The target here is interleukin-1 from Metatheria, the marsupial lineage; interleukin-1 is a cytokine that drives inflammation. The sequence may be a single domain of the protein.

Target: MKTGNCNSQAQEAAEQPNFRGIRDIHQQVLVLQEKTLIAVPQDVDVHPISMMSIPCRDQSLEKDKGNPIYLGIAETELCLCCEESGEQPILKLKERDIMELYRNQKAEKSFVFYRNATGNISTFESAAYPGWFICSSVEKGKPITITKDVGKNNIAFYFDPRD

The binder is a nanobody, a single antibody domain that reads its target mostly through three loops, CDR1, CDR2 and CDR3.

Starting nanobody: EVQLVESGGGLVQPGGSLRLSCAASGFDFDIYKMSWVRQAPGKGLEWVSYIRTSGSSTNYADSVKGRFTISRDNSKNTLYLQMNSLRAEDTASYYCARGGFRLPLLKVWGQGTLVTVSS

The two are predicted to dock like this:
């Protein structure tokens, strides 16, 4: 008698994204405004998003750049993605099931970030655009973006476990 | 204000059908997964079904597969649950919730609508 369902169902139930709170080093949290993540100061009236994180399992990715992961916004079908826009990449939120990304054997590099954690701080480098990192502005209420100018913008985030 | 309001519950005979609705307001409905969760009298919460933002992928608890159909109309900010071939064990309060199948992560809930399946 089979207690487990088919292998695909059992593996999907056994593998779940990690849920993470995220703040920049200036204690700004992220809110979702339409399809844009905005960094704002924490306040009683602010309801920050939680992120979903799950490993990218493609073994051909470079291991010395940190842990390759996919990033999504909890409760939604939105994942963080780097895409070409003109001559430079941009950070976008795209409708994609993060578990579909996880189940694919090959990485979809535009959705992959290398997470490098040092102490309590994490950075997130685009796999599709090496040298470009998720960043926040010191100015309040600005979208998070990506940058290769790591000296001018904040690329360091607290990325704390949630339930 | 973020709100979910269920309707369509009632008394129905075994083998009958009901359609539940959940009206959403105060948030951008079309970017969120949505779930139905139920609680039978004296019992714990049981996740029933969820639906992706586009409605193209759905998921059901084994206890309702083949009998219940979740759907959504993003233009009307409304979630639905079509319940067919109802049984006495389907008697429960049915809740609309924002999010997927992980109950502890569901933070936005409706008030519930009671479904009673009885002769």

Residue numbers simply count along each chain, so they won't match the usual antibody schemes. The site combines strand residues Phe19, Leu32, Gln33 and Glu95 with loop residues Glu34, Lys35, His47, Ile49, Ala74, Glu75, Thr76, Glu77 and Asp163. That makes it rich in acid, with a few greasy patches. Nobody has measured binding for any of this: the structures and the effects both come out of a computer model. For the starting nanobody, the model can't settle on a placement, so its contacts can't be read. It serves as the first template.

The first mutant swaps Arg98 to Ile in CDR3, and it is predicted to bind worse, so the template stays. Neither version has a trustworthy placement, so no contact can explain the drop. Arg98 is positively charged and Ile is not, which may matter opposite so acidic a surface.

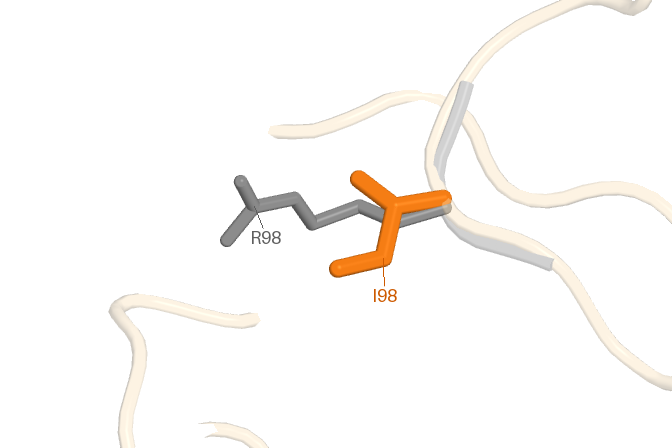
Arg98 to Ile, with the old side chain in gray and the new one in orange, the old binder laid onto the new pose and no target residue close enough to be drawn. The close-ups each come from a single predicted structure, whose polar contacts are dashed; the description keeps to bonds found in a majority of the models.

Next comes a double mutant, Lys33 to Arg in CDR1 with Arg98 to Gly in CDR3. It shows a predicted loss, and the template is unchanged. The swap at 33 keeps the positive charge while the one at 98 removes it along with the whole side chain. That lost charge is a possible reason, but the pair can't be separated, and the placement is again too uncertain to show contacts.

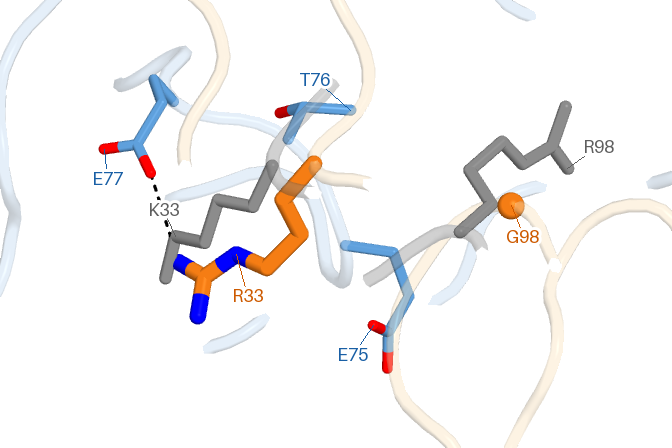
Lys33 to Arg and Arg98 to Gly, shown near target residues Glu75, Thr76 and Glu77.

The third mutant carries one swap, Tyr32 to His in CDR1. By the model it is less likely to bind, and the template holds. His has a smaller, more polar ring than Tyr, so the site may prefer the bigger aromatic surface. That is only a guess, since neither side chain can be placed with confidence.

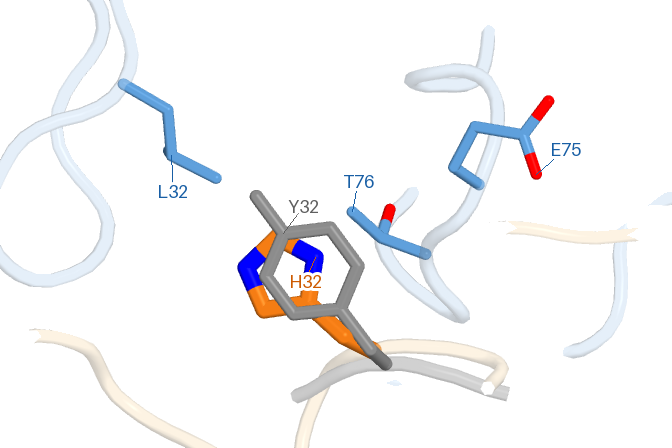
Tyr32 to His, shown near target residues Leu32, Glu75 and Thr76.

Now two swaps together: Tyr32 to Gln in CDR1 and Thr53 to Tyr in CDR2. Predicted affinity falls, and the template stays put. Gln gives up the aromatic ring at 32, which could hurt, while Tyr puts a much larger side chain at 53. With no reliable contacts before or after, the blame can't be divided.

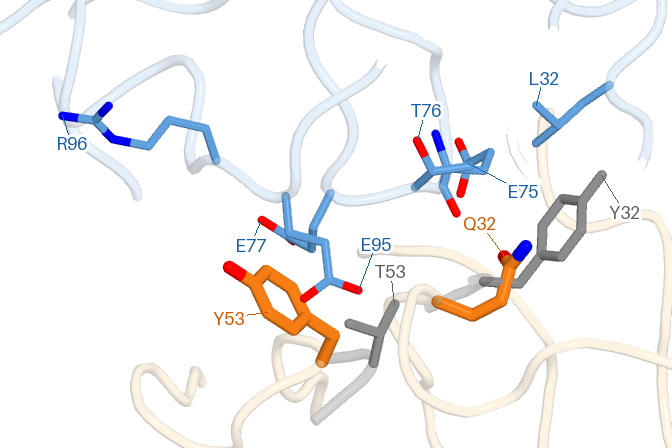
Thr53 to Tyr and Tyr32 to Gln, shown near target residues Leu32, Glu75, Thr76, Glu77, Glu95 and Arg96.

Thr53 to Asn in CDR2 is then paired with Gly99 to Tyr in CDR3, and this mutant is also predicted to bind worse than the template, which remains. Thr to Asn is a modest, polar-for-polar change. Gly to Tyr is drastic, and the added bulk may not fit, though the model offers no dependable contact at either position to check that against.

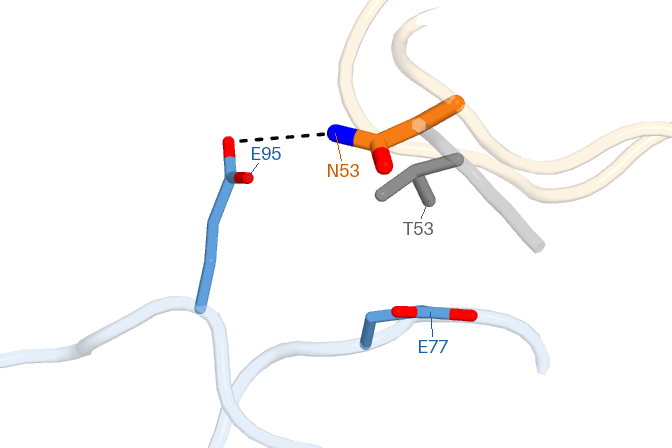
Thr53 to Asn, shown near target residues Glu77 and Glu95.

Another pair follows: Thr53 to Asp in CDR2 and Arg102 to Tyr in CDR3. The model gives a predicted loss, so the template is kept. One swap adds a negative charge and the other removes a positive one, and both changes look unhelpful against an acidic site. Contacts can't confirm it, as the placement is still unsettled.

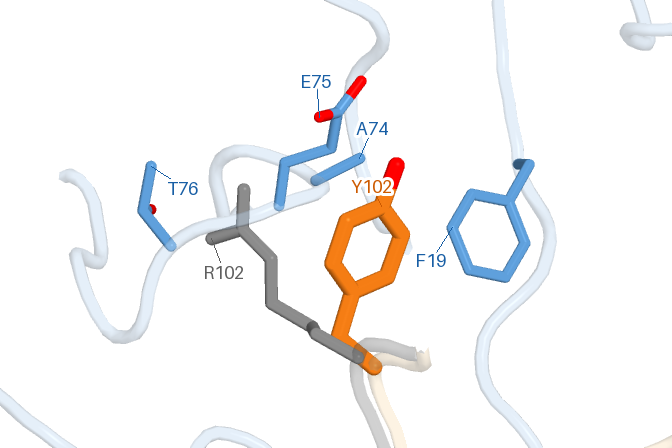
Arg102 to Tyr, with the old binder laid onto the new pose, shown near target residues Phe19, Ala74, Glu75 and Thr76.

The next mutant joins Arg52 to Lys in CDR2 with Leu105 to His in CDR3. It is more likely to bind, by the model, and becomes the new template with both swaps carried forward. It also has a placement clear enough to read. Lys52 lies against the target's Glu77 and forms a salt bridge with the target's Asp97, while His105 rests on the target's Phe19. A positive side chain among acids and a ring against a ring both make sense, but the two swaps arrive together, so neither earns the credit alone.

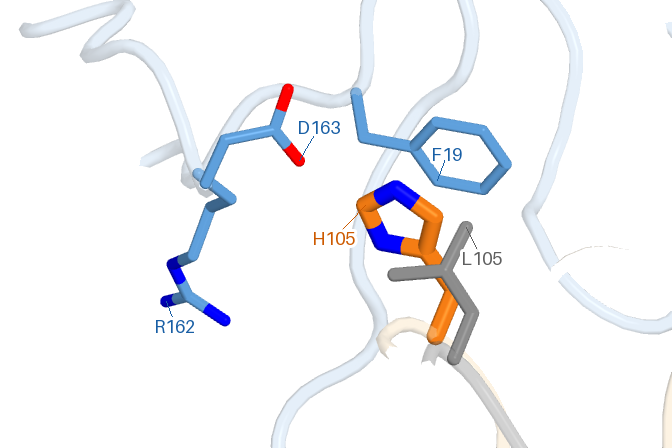
Leu105 to His, shown near target residues Phe19, Arg162 and Asp163.

From that template, Lys52 to Val in CDR2 is combined with Phe101 to Leu in CDR3. Predicted affinity falls, and the template stays. Before the swaps, Lys52 touches Glu77 and pairs with Asp97, and Phe101 sits against the target's Gln16; afterward the placement is no longer reliable. Val can't form a salt bridge, which probably contributes, though the loss of Phe101's ring may too.

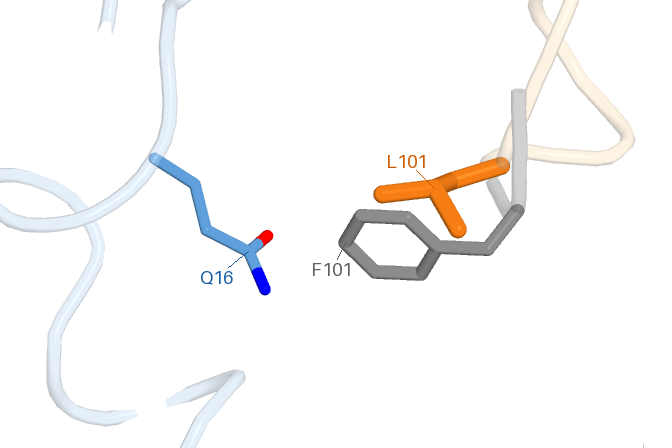
Phe101 to Leu, shown near target residue Gln16.

Asp30 to Ser is a single swap in CDR1, and this mutant is predicted to bind about as well as the template, which is retained. Neither Asp30 nor Ser30 holds a lasting contact with the target. A position that touches nothing is likely to tolerate a change, even one that removes a charge.

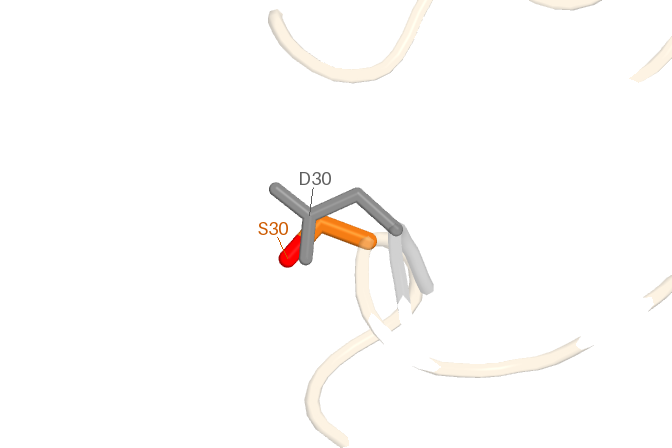
Asp30 to Ser, with no target residue close enough to be drawn.

Asp30 is swapped again, this time to Gly, alongside Val108 to Thr in CDR3. The model sees no real change in binding, and the template stays. Gly30 makes no steady contact, just like Asp30. Val108 has none in the template either, and Thr108 only grazes the target's Glu75. The nanobody shifts on the surface, but with so little gained or lost at these positions, a level result is unsurprising.

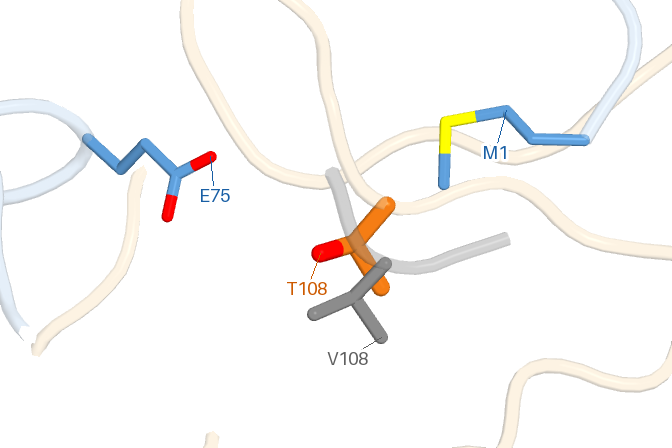
Val108 to Thr, shown near target residues Met1 and Glu75.

Tyr32 to Lys in CDR1 gives a mutant whose predicted affinity is roughly level with the template's, so it isn't carried forward. Tyr32 lies against the target's Glu75 and Thr76. Lys32 keeps only the Glu75 contact but adds a salt bridge to it. The nanobody also shifts, with Lys52 now pairing with the target's Glu100 and Arg98 leaning on Glu75. The new charge pairing may roughly offset the lost aromatic surface.

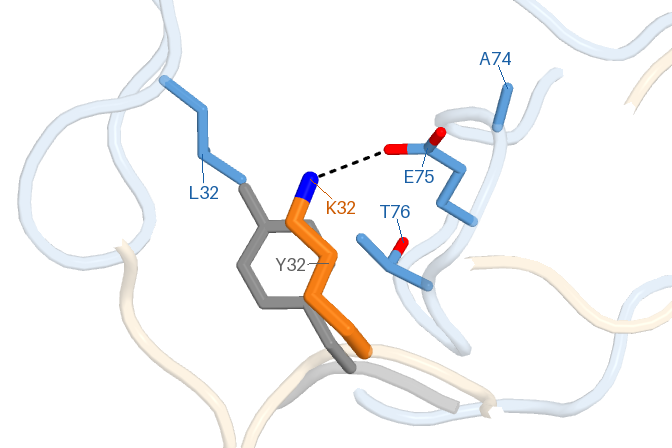
Tyr32 to Lys, shown near target residues Leu32, Ala74, Glu75 and Thr76.

In the next double mutant, Tyr32 to His in CDR1 comes with Phe101 to Leu in CDR3. There is a large predicted loss, and the template stands. Tyr32's contacts with Glu75 and Thr76, and Phe101's with Gln16, can no longer be read, because the placement becomes unreliable. Both positions give up aromatic surface, which may be what hurts, though the split between them is unknown.

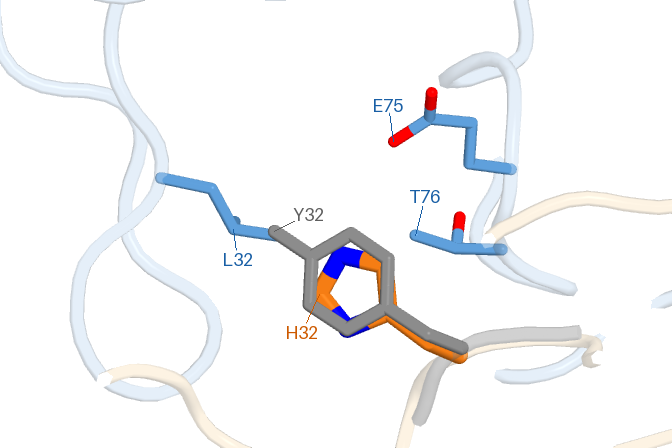
Tyr32 to His, shown near target residues Leu32, Glu75 and Thr76.

Thr53 to Asn in CDR2 returns, now with Arg98 to Lys in CDR3. This mutant is predicted to bind worse, leaving the template as it was. In the template, Thr53 touches the target's Glu77 and hydrogen-bonds to it, while Arg98 forms a salt bridge with Glu75. Neither contact survives in a placement worth trusting. Since Asn is still polar and Lys still positive, the general character of the side chains isn't enough; their exact shape and reach may matter.

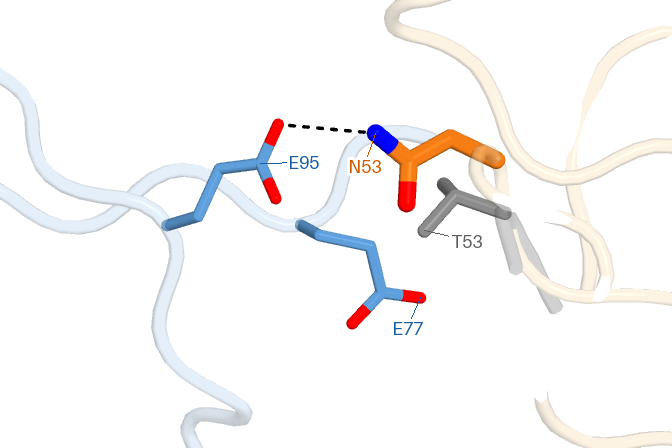
Thr53 to Asn, shown near target residues Glu77 and Glu95.

Ile31 to Leu in CDR1 is then paired with Ser54 to Arg in CDR2. The result is a predicted gain, and this mutant becomes the template, carrying both swaps. Ile31 touches the target's Leu32; Leu31 touches Leu32 and Lys35. Ser54 has no steady contact, whereas Arg54 forms a salt bridge with the target's Glu95. The pose moves as well, bringing Tyr32 against Leu32 and adding a hydrogen bond from Thr53's backbone to Glu77. The new charge pair is a likely contributor, but the two swaps aren't tested apart.

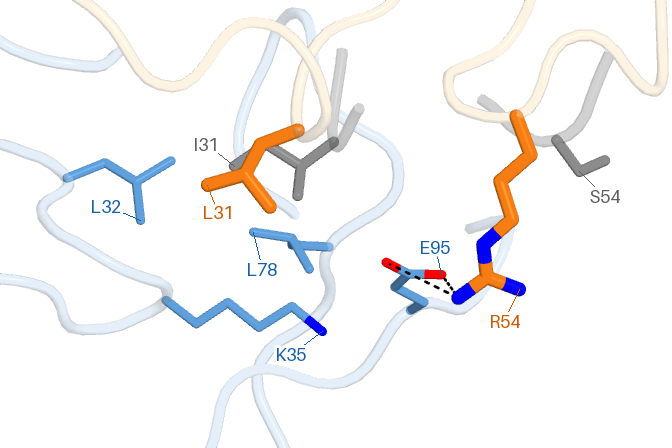
Ile31 to Leu and Ser54 to Arg, shown near target residues Leu32, Lys35, Leu78 and Glu95.

A lone swap in CDR1, Tyr32 to Trp, is predicted to bind far better, and it becomes the template. Tyr32 already touches the target's Leu32, Glu75 and Thr76; Trp32 keeps all three and reaches Ile49 too. Its larger aromatic surface probably suits this partly greasy spot. Around it, Gly100's backbone gains a hydrogen bond to Glu75 and Val108 settles on His47, while Lys33 moves from Glu77 to Glu75. The salt bridges from Lys52 to Asp97 and Arg98 to Glu75 disappear, so the predicted gain comes despite losing two charge pairs.

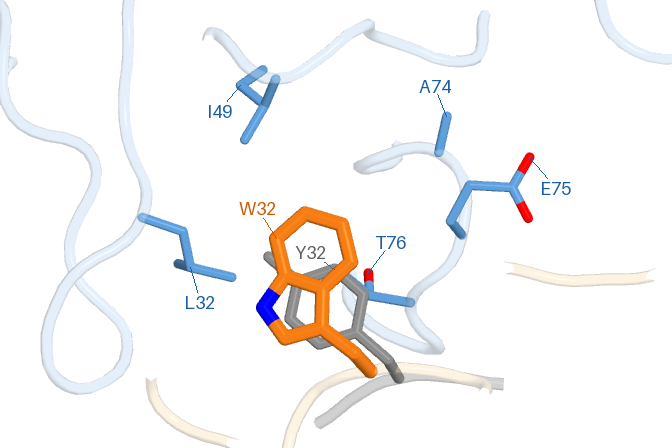
Tyr32 to Trp, shown near target residues Leu32, Ile49, Ala74, Glu75 and Thr76.

The following mutant puts Trp32 back to Tyr in CDR1 and swaps His105 to Thr in CDR3. Predicted affinity falls a long way, and the template keeps both Trp32 and His105. Tyr32 loses Ile49. Thr105 still touches Phe19 but gives up His105's contact with Asp163 and its hydrogen bond to that residue's backbone. Arg98 regains its salt bridge with Glu75, yet Gly100's hydrogen bond and Val108's contact with His47 go. Losing Trp's larger surface likely accounts for part of the drop, given the single swap before it; the share due to His105 is unresolved.

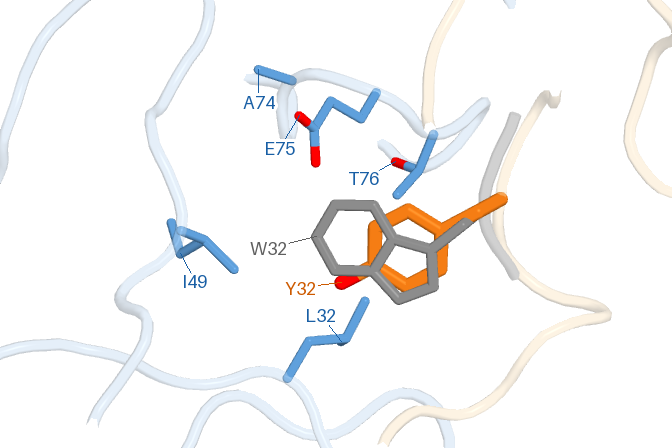
Trp32 to Tyr, shown near target residues Leu32, Ile49, Ala74, Glu75 and Thr76.

Ser56 to Asn in CDR2 goes with Phe101 to Pro in CDR3, and this mutant is more likely to bind, by the model. It replaces the template. The contacts don't explain why: neither position holds a steady contact with the target before or after. Pro is stiffer than Phe, so a steadier CDR3 is conceivable, but nothing here shows it.

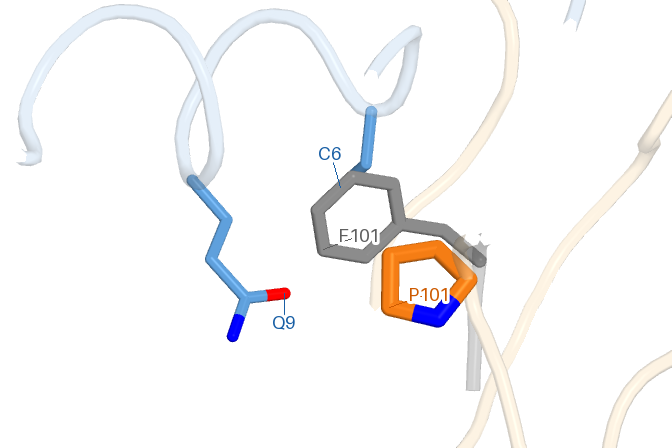
Phe101 to Pro, with the old binder laid onto the new pose, shown near target residues Cys6 and Gln9.

That mutant is the best of the whole series, and it is predicted to bind far better than the starting nanobody. It carries Leu31, Trp32, Lys52, Arg54, Asn56, Pro101 and His105.

Best nanobody: EVQLVESGGGLVQPGGSLRLSCAASGFDFDLWKMSWVRQAPGKGLEWVSYIKTRGNSTNYADSVKGRFTISRDNSKNTLYLQMNSLRAEDTASYYCARGGPRLPHLKVWGQGTLVTVSS

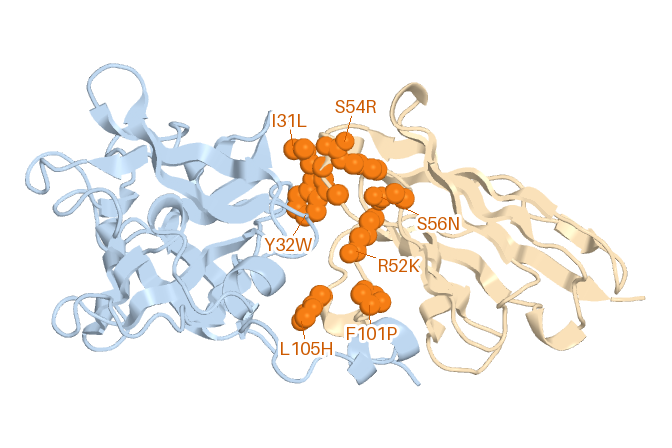
The whole complex, with the target in pale blue, the binder in pale orange, and the side chains that differ from the start as orange spheres.

So what does this target want from a binder? The predictions favor a large aromatic at binder position 32 above all. Trp does best there, spreading over Leu32, Ile49, Glu75 and Thr76; Lys merely matches Tyr, and His and Gln appear only in mutants that do worse. Beside it, a greasy Leu31 suits Leu32 and Lys35, though it is tested only together with Arg54.

CDR2 faces acid. The predictions favor Lys52 against Glu77 and Arg54 paired with Glu95, both with the caution that they come from double swaps. Thr53 is best left alone: it hydrogen-bonds to Glu77, and Tyr, Asn and Asp all do worse there, always with a partner swap. Avoid adding negative charge on this side.

In CDR3, His105 against Phe19 and Asp163 looks worth keeping, again without a clean single test. Gly100's backbone bonds to Glu75 and Val108 sits on His47. Replacing Arg98 never helps in the mutants tried, yet it has no listed contact in the best design, so its role is unclear. Position 101 is also unsettled: Leu appears in two losing pairs and Pro in a winning one.

At the edges, Lys33 bonds backbone to backbone with Glu75, Asp28's side chain bonds to Glu34's backbone, and Val2 touches His47. Position 30 touches nothing and seems free to vary. In short, the predictions favor a broad aromatic at the center, positive charge facing the glutamates, and no shrinking of the side chain at 32.